# Nanobody variants against catechol 2,3-dioxygenase

The target was a bacterial catechol 2,3-dioxygenase.

Target sequence: MTLALATMTLVVADYDSAIAFYCQRLGFTLISDTALDAGKRWVVVGPEGGGARLLLAQAVGPTQQAAIGNQTGGRVMGFVETDDFAGEHAAMLARGVQFIEAPRDEAYGRVAVFIDLYGNKWDLIEPKG

Starting nanobody, numbered sequentially rather than by an antibody scheme: QVQLQESGGGLVQAGGSLRLSCTTSGFTDNKAFMSWFRQAPGEEREFVGEILPSAVYTRYADSVKGRFTISRDNAKNTFYLQMNSLKTEDTAVYYCARQDIFTKGGLDPEWYDPWGQGTQVTVSS

The two are predicted to dock like this:
């Protein structure tokens, strides 16, 4: 038995807009959307094939609101792996995902940076080996 | 019962500006992508841009980035396409369209319903 990193939090302005981007545009699935107290919701999205998931957490107060689109200070926030970069990259473009660079080959794999609805940066990566 | 109505089209000289409006009725649109498409004669409908009103999220086709801006007036249930630095190749019928955020799909026109009737924009040289 080992630890697994299961869920990461994404701070969002609005649950429904974030669901729309991550599911309709990016291609994740809606795993959970359960009402909680005080208008809060337990919203989890993630790739259909499994792996780590995102908890969409609506920002409360100025500090959390300032983190929207800026969770990592402009660095890549996360990595989405694929075993078919060309196919997935083309499919993501067709769905309306904005890539901010052309694909490039690195020692660790083929990558391109895309952004979410708030400007948070992600890498699409096909790892080597 | 859900209806979209475009307005504001017309004839404009290249380099000019024009603002299109899309008025919605029969729904609150905070659970939809609201989009502009355009169609030149003999061409397929082409995505121009989109907005999610509840998140102030906008996205534009590369051909119009920096020249076109989408905005919304919540009080009037209207969203706008501000078109600046117009070019003759922007000549088209412009449509607004709605895509429910729970509809599985992307930018392909088949995933939008309803559509407006369209408004003609003609850019002369």
């Amino acid at each position: 038995m080992t630890l697994a990193l299961a869920t990461m939090t994404l701070v969002v302005a609005d649950y429904d807009s974030a669901i729309a981007f991550y599911c309709q545009r990016l291609g994740f699935t809606l795993i959970s959307d359960t009402a909680l107290d005080a208008g809060k919701r337990w919203v989890v999205v993630g790739p259909e094939g499994g792996g780590a998931r995102l908890l969409l957490a609506q920002a409360v107060g100025p500090t959390q609101q300032a983190a929207i689109g800026n969770q990592t200070g402009g660095r890549v926030m996360g990595f989405v792996e694929t075993d078919d970069f060309a196919g997935e990259h083309a499919a993501m473009l067709a769905r309306g995902v904005q890539f901010i660079e052309a694909p490039r080959d690195e020692a660790y794999g083929r990558v391109a940076v895309f952004i979410d609805l708030y400007g948070n940066k992600w890498d699409l990566i096909e790892p080597k080996g | 019962q859900v209806q979209l109505q475009e307005s504001g089209g017309g004839l404009v000289q290249a380099g000019g500006s024009l603002r299109l409006s899309c008025t919605t009725s029969g729904f609150t649109d905070n659970k939809a992508f609201m989009s502009w498409f355009r169609q030149a004669p003999g061409e397929e409908r082409e995505f121009v841009g989109e907005i999610l009103p509840s998140a102030v999220y906008t996205r534009y086709a590369d051909s119009v980035k920096g020249r076109f801006t989408i905005s919304r007036d919540n009080a009037k249930n209207t969203f706008y396409l501000q078109m600046n630095s117009l070019k003759t190749e922007d000549t088209a019928v412009y449509y607004c369209a709605r895509q429910d955020i729970f509809t599985k799909g992307g930018l392909d026109p088949e995933w939008y319903d309803p559509w407006g009737q369209g408004t003609q924009v003609t850019v002369s040289s």

All structures and binding effects described here were predicted by computation, and none was measured in a laboratory.

## The CDR loops around target A20, Q24 and L117

The starting nanobody served as the first template, meaning the best design so far, on which substitutions were made. The first design combined D29->S + F33->Y + G106->V. In CDR1, D29 had no stable contact and F33 rested against target A20, Q24 and R25, while G106 in CDR3 grazed target R25 and R95. Predicted affinity was lower. The complex could not be modelled reliably, and no single substitution could be blamed.

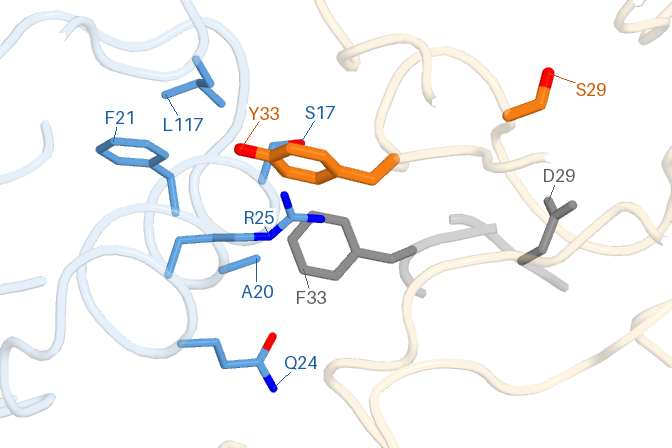
F33->Y and D29->S are shown with target A20, Q24 and R25, with old side chains in gray, new ones in orange and target residues in blue. In every panel, a dashed line is a polar contact in that particular model; the text counts only contacts that most of the models share.

Y57->N replaced a CDR2 tyrosine that lay against target L117. This design also had lower predicted affinity than the template. Its placement was uncertain, but a small polar amide would probably cover a leucine less well than an aromatic ring does.

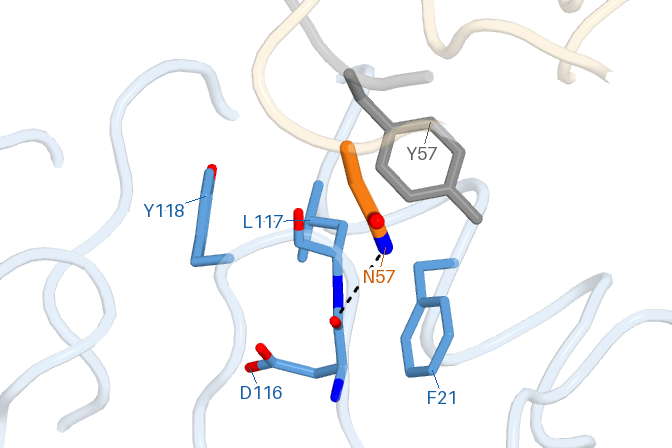
Y57->N is shown with target F21, D116, L117 and Y118.

F102->Y added a hydroxyl to a CDR3 ring that only brushed target Q24. Predicted affinity rose, and this design became the template. Y102 made light contact with target D16, I19, Q24, L30 and D33, although binder T103 lost its backbone hydrogen bond to target Q24. Tyrosine may suit this mixed patch because it offers a ring to the aliphatic residues and a hydroxyl to the polar ones.

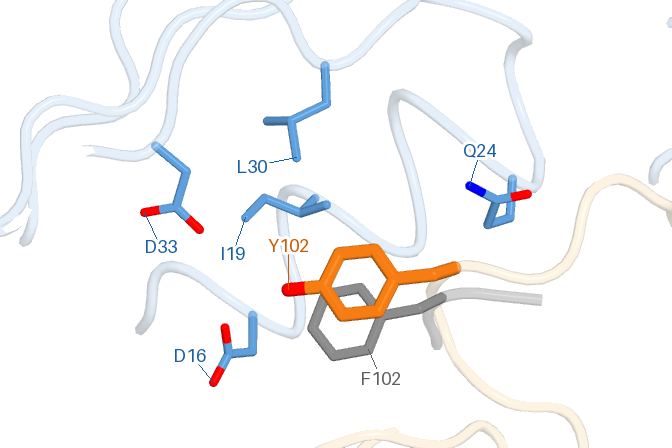
F102->Y is shown with target D16, I19, Q24, L30 and D33.

The next design carried D29->S + K104->R + G106->V. D29 still had no steady partner, the backbone of K104 in CDR3 hydrogen-bonded to target Q24, and G106 skimmed target R25 and R95. Predicted affinity was much lower, and no dependable binding geometry emerged. Valine might restrict a loop shape that glycine permits, but neither design containing V106 tested it alone.

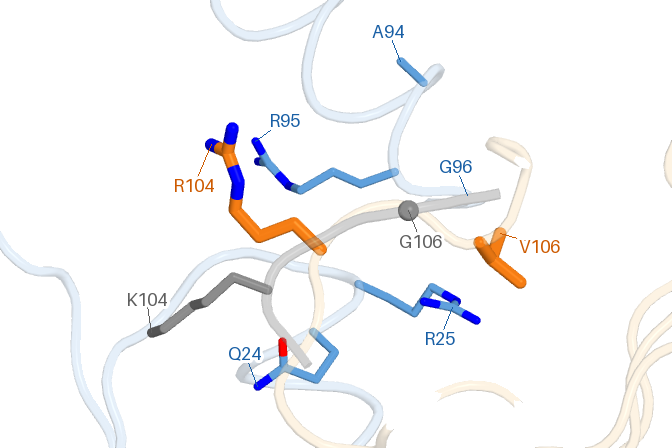
K104->R and G106->V are overlaid on the template's pose, with target Q24, R25, R95 and G96.

S54->T + Y57->R + I101->T altered CDR2 and CDR3 together. S54 lightly touched target D14 and S17, and Y57 covered target L117. I101 packed against target D16 and A20, with a backbone hydrogen bond to target Q24. Predicted affinity fell sharply. There was no trustworthy model of the complex, and although the loss of nonpolar surface at binder positions 57 and 101 was a plausible cause, the effects could not be separated.

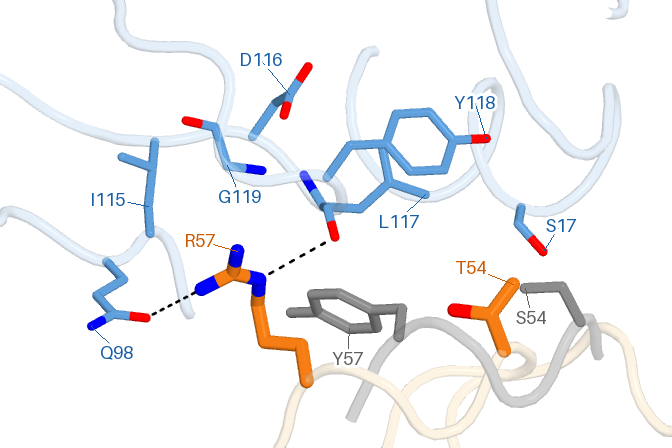
Y57->R and S54->T are shown with target S17, D116, L117 and Y118.

## CDR1 and CDR2 along the target helix

P53->A removed a CDR2 proline at the edge of contact with target S17. Predicted affinity was essentially unchanged, so the template kept its proline. A53 had no persistent contact, while binder L52 gained packing against target A20. In this template the proline ring apparently contributed little, or the neighboring contact made up for it.

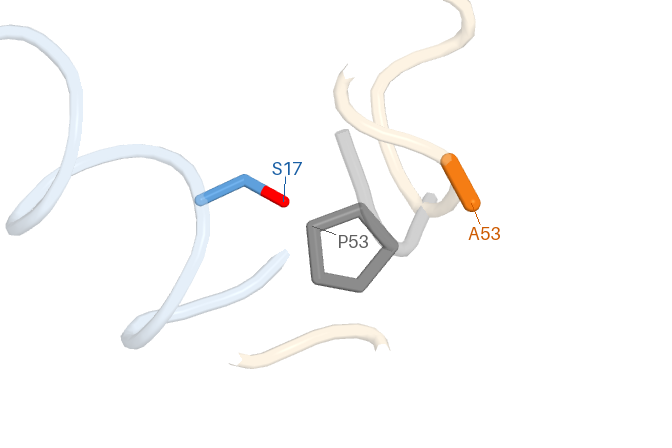
P53->A is shown with target S17.

F33->Y was then made alone, at a ring that sat against target A20 and R25. The result was a far lower predicted affinity, with no reliable placement of the nanobody. Since only a hydroxyl had been added, the site probably lacked either the room or a hydrogen-bonding partner for it.

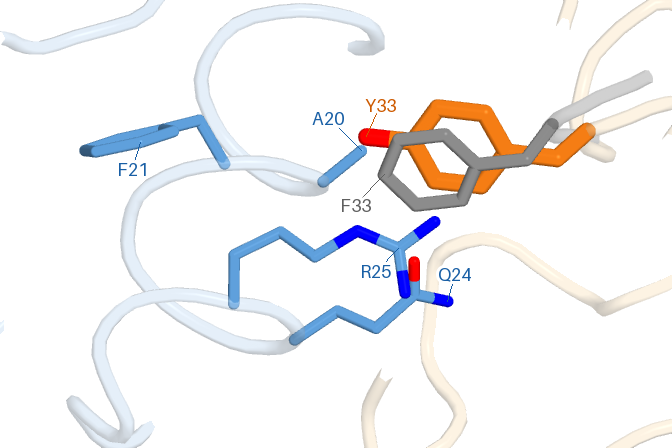
F33->Y is shown with target A20, F21, Q24 and R25.

F33->I exchanged the same ring, with its contacts to target A20 and R25, for a branched aliphatic side chain. Predicted affinity was higher, and I33 joined Y102 in the template. I33 packed against target A20 and Q24. Nearby, binder L52 settled onto target L117, and binder P53 onto target D16 and S17. A smaller nonpolar residue may have let CDR2 sit closer, which would also fit the poor tolerance for tyrosine.

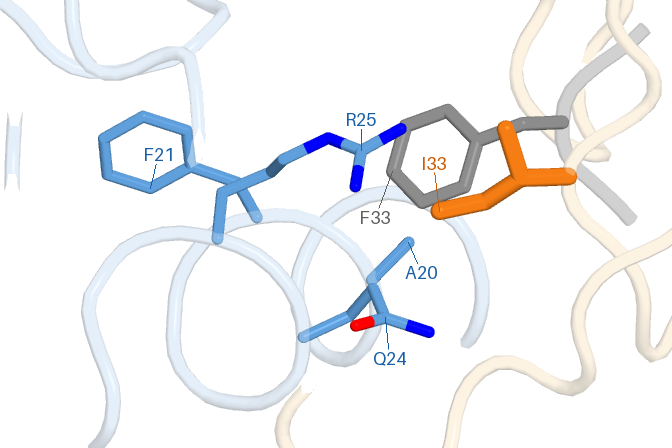
F33->I is shown with target A20, F21, Q24 and R25.

P53->N changed the proline that now pressed against target D16 and S17. Predicted affinity dropped steeply, and the new contacts could not be established. Alanine had been tolerated, so the larger, polar asparagine may have fitted poorly, or the position may have become more demanding once I33 was present.

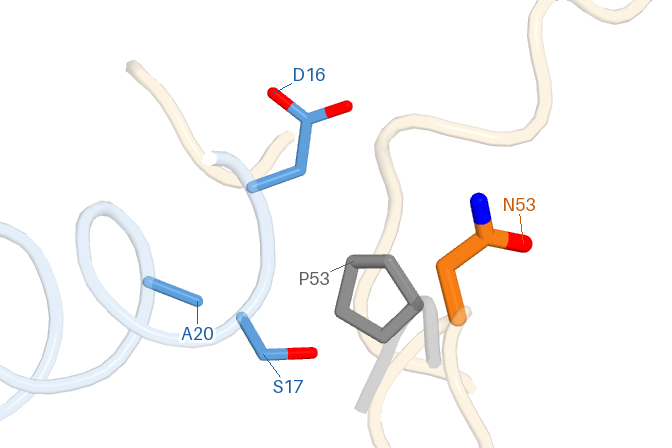
P53->N is shown with target D16, S17 and A20.

K31->D reversed a charge in CDR1. The lysine had packed against target D16 and formed a salt bridge with it, while also lying near the positive target R41. This design had lower predicted affinity. D31 kept only a glancing contact with target D16, and binder R59 came close to the like-charged target R25. The salt bridge was probably worth more than any relief from repulsion by target R41.

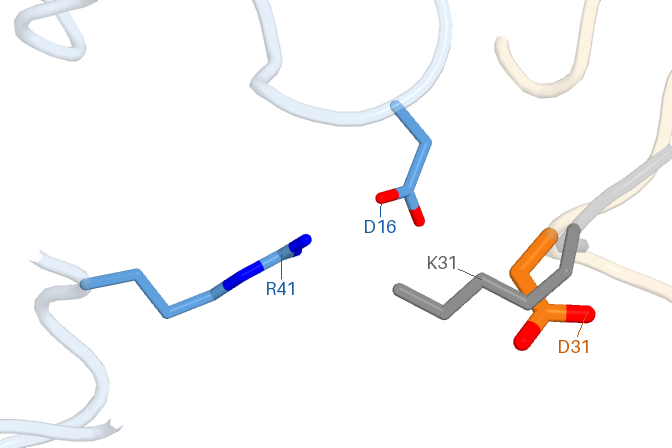
K31->D is shown with target D16 and R41.

S54->G trimmed a CDR2 serine that hydrogen-bonded to target S17 through both its side chain and its backbone. Predicted affinity increased, and G54 was carried forward. The glycine scarcely touched target S17, and binder P53 no longer packed there. Binder D100 also lost its backbone hydrogen bond to target Q24, and binder R59 approached target R25. These contacts did not explain the gain, though glycine may have eased the turn of the loop.

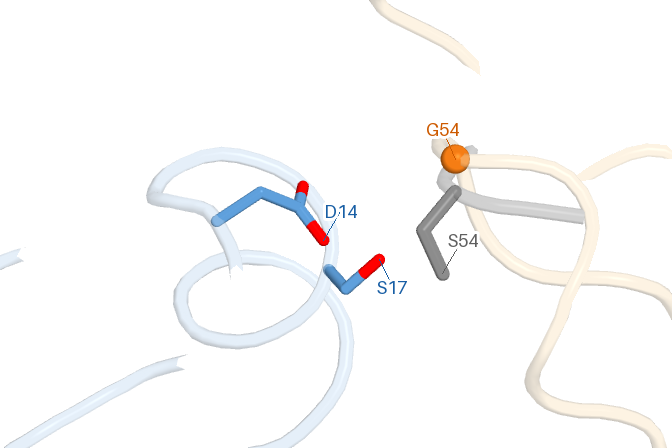
S54->G is shown with target D14 and S17.

A55->Q + Y57->F + D100->S came next. In CDR2, A55 had no lasting contact and Y57 lay on target L117 and Y118, while D100 in CDR3 just reached target Q24. Predicted affinity was higher, and all three substitutions entered the template. Q55 packed against target D14, F57 covered target S17 as well as L117 and Y118, and S100 remained marginal.

Elsewhere, binder P53 formed a backbone-to-backbone hydrogen bond with target S17, binder L52 shifted from target L117 to A20, and binder Q99 packed against target Q24. Binder R59 left target G96, and binder G105 lost a backbone hydrogen bond to target Q24. A better seating of CDR2 was a possible reason for the gain, but no one substitution could be credited.

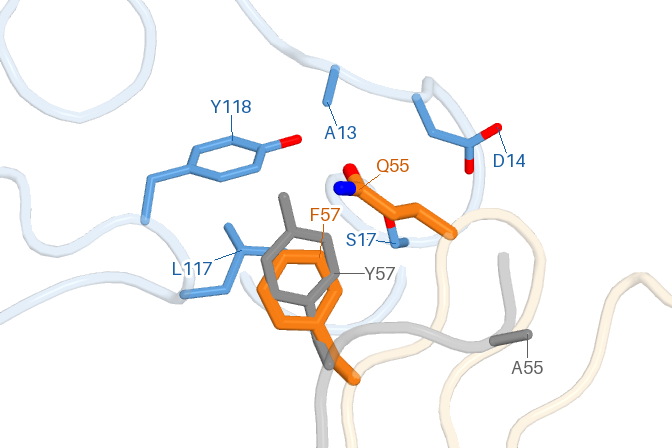
Y57->F and A55->Q are shown with target D14, S17, L117 and Y118.

## The surroundings of target R25 and A20

R59->H replaced a CDR2 arginine whose positive charge lay near that of target R25. Predicted affinity went down. H59 packed against target G96 and binder G105 regained its bond to target Q24, but binder P53 lost its backbone bond to target S17 and binder Q99 its packing against target Q24. Those losses may have outweighed the removal of an apparent repulsion.

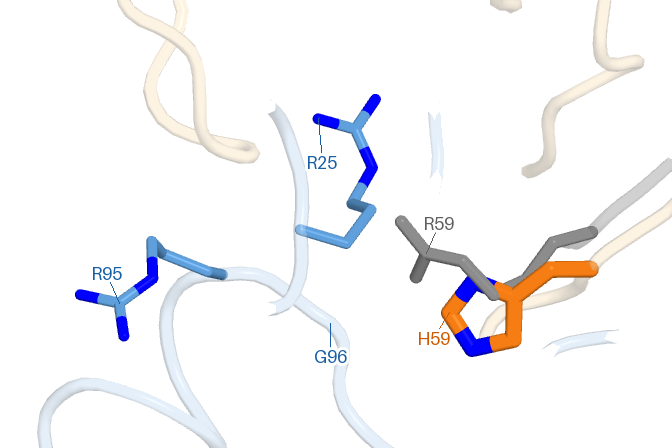
R59->H is shown with target R25, R95 and G96.

Y112->R changed a CDR3 tyrosine that hydrogen-bonded to target R25. Predicted affinity was much lower. R112 put a positive charge beside target R25, which also lost its hydrogen bond with the backbone of binder G106 and its packing with binder L107. New contacts from binder I33, R59 and Q99, to target R25, G96 and Q24 respectively, did not compensate. Repulsion probably disturbed the fit of CDR3 around the target arginine.

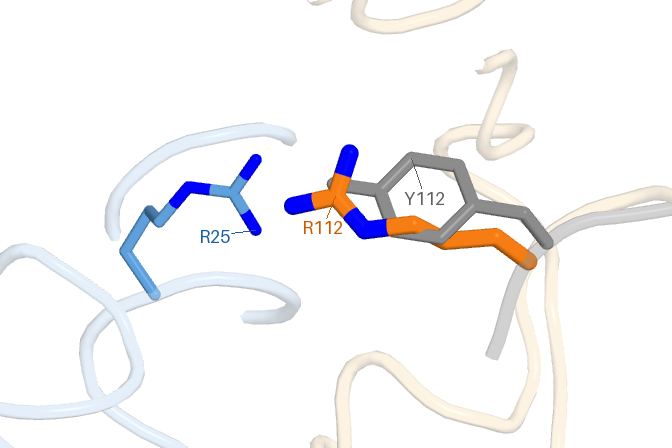
Y112->R is shown with target R25.

E50->W put tryptophan in place of the CDR2 glutamate that formed a salt bridge with target R25. A large fall in predicted affinity followed, and the bound arrangement was left uncertain. The substitution removed a complementary charge and added considerable bulk, either of which could have been responsible.

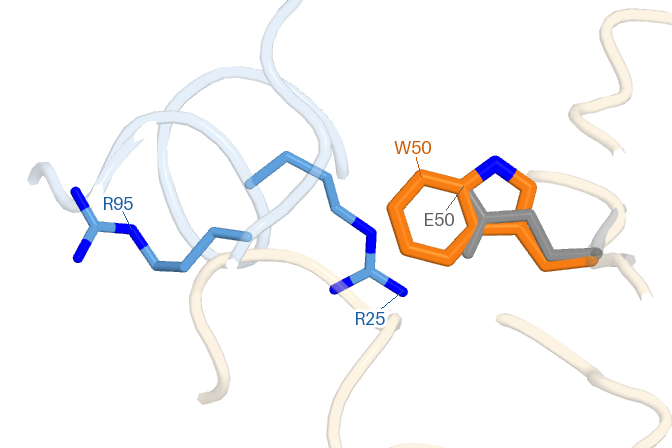
E50->W is overlaid on the template's pose, with target R25 and R95.

L52->S shortened a CDR2 leucine that rested on target A20. Predicted affinity was far below that of the template. No convincing complex was obtained, but serine was probably too small and polar to cover the alanine's methyl group as leucine had.

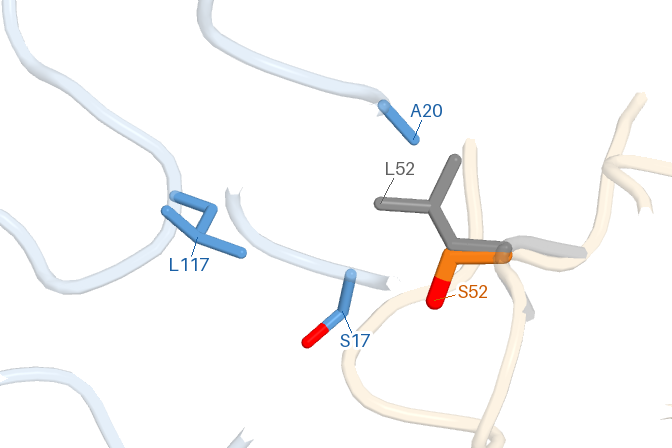
L52->S is overlaid on the template's pose, with target S17, A20 and L117.

## The interface as a whole

The best design of the series carried F33->I + S54->G + A55->Q + Y57->F + D100->S + F102->Y. Its predicted affinity was much higher than that of the starting nanobody, and its interface was modelled with confidence.

Final sequence: QVQLQESGGGLVQAGGSLRLSCTTSGFTDNKAIMSWFRQAPGEEREFVGEILPGQVFTRYADSVKGRFTISRDNAKNTFYLQMNSLKTEDTAVYYCARQSIYTKGGLDPEWYDPWGQGTQVTVSS

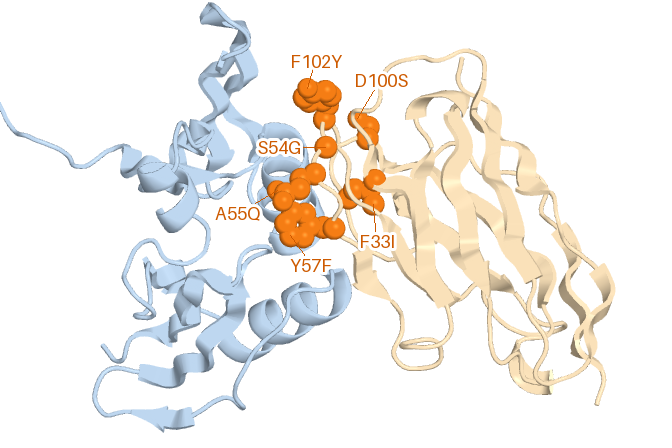
The final complex is shown with the target in pale blue, the binder in pale orange and the side chains that differ from the start as orange spheres.

The predictions favored nonpolar cover for the target helix around A20, supplied by binder I33, L52, P53 and I101, with isoleucine preferred to an aromatic ring at position 33. Rings suited the flanking patches, where binder F57 lay on target L117 and Y118, and binder Y102 packed against target L30 and hydrogen-bonded to target D33. Glycine was preferred to serine at binder position 54.

The favored polar contacts centered on target R25, which formed a salt bridge with binder E50, hydrogen-bonded to binder Q99, Y112 and the G106 backbone, and packed against binder L107. Target Q24 bonded to the backbones of binder I101 and T103, the latter bond being present again in the final model. Target D16 paired with the positive binder K31.

The predictions argued against a negative charge at binder position 31, arginine at 112, tryptophan at 50, tyrosine at 33, asparagine at 53 and small polar residues at 52 or 57. They also favored judging each substitution across the whole interface, since giving up hydrogen bonds at position 54 raised predicted affinity, whereas removing a like charge at position 59 lowered it.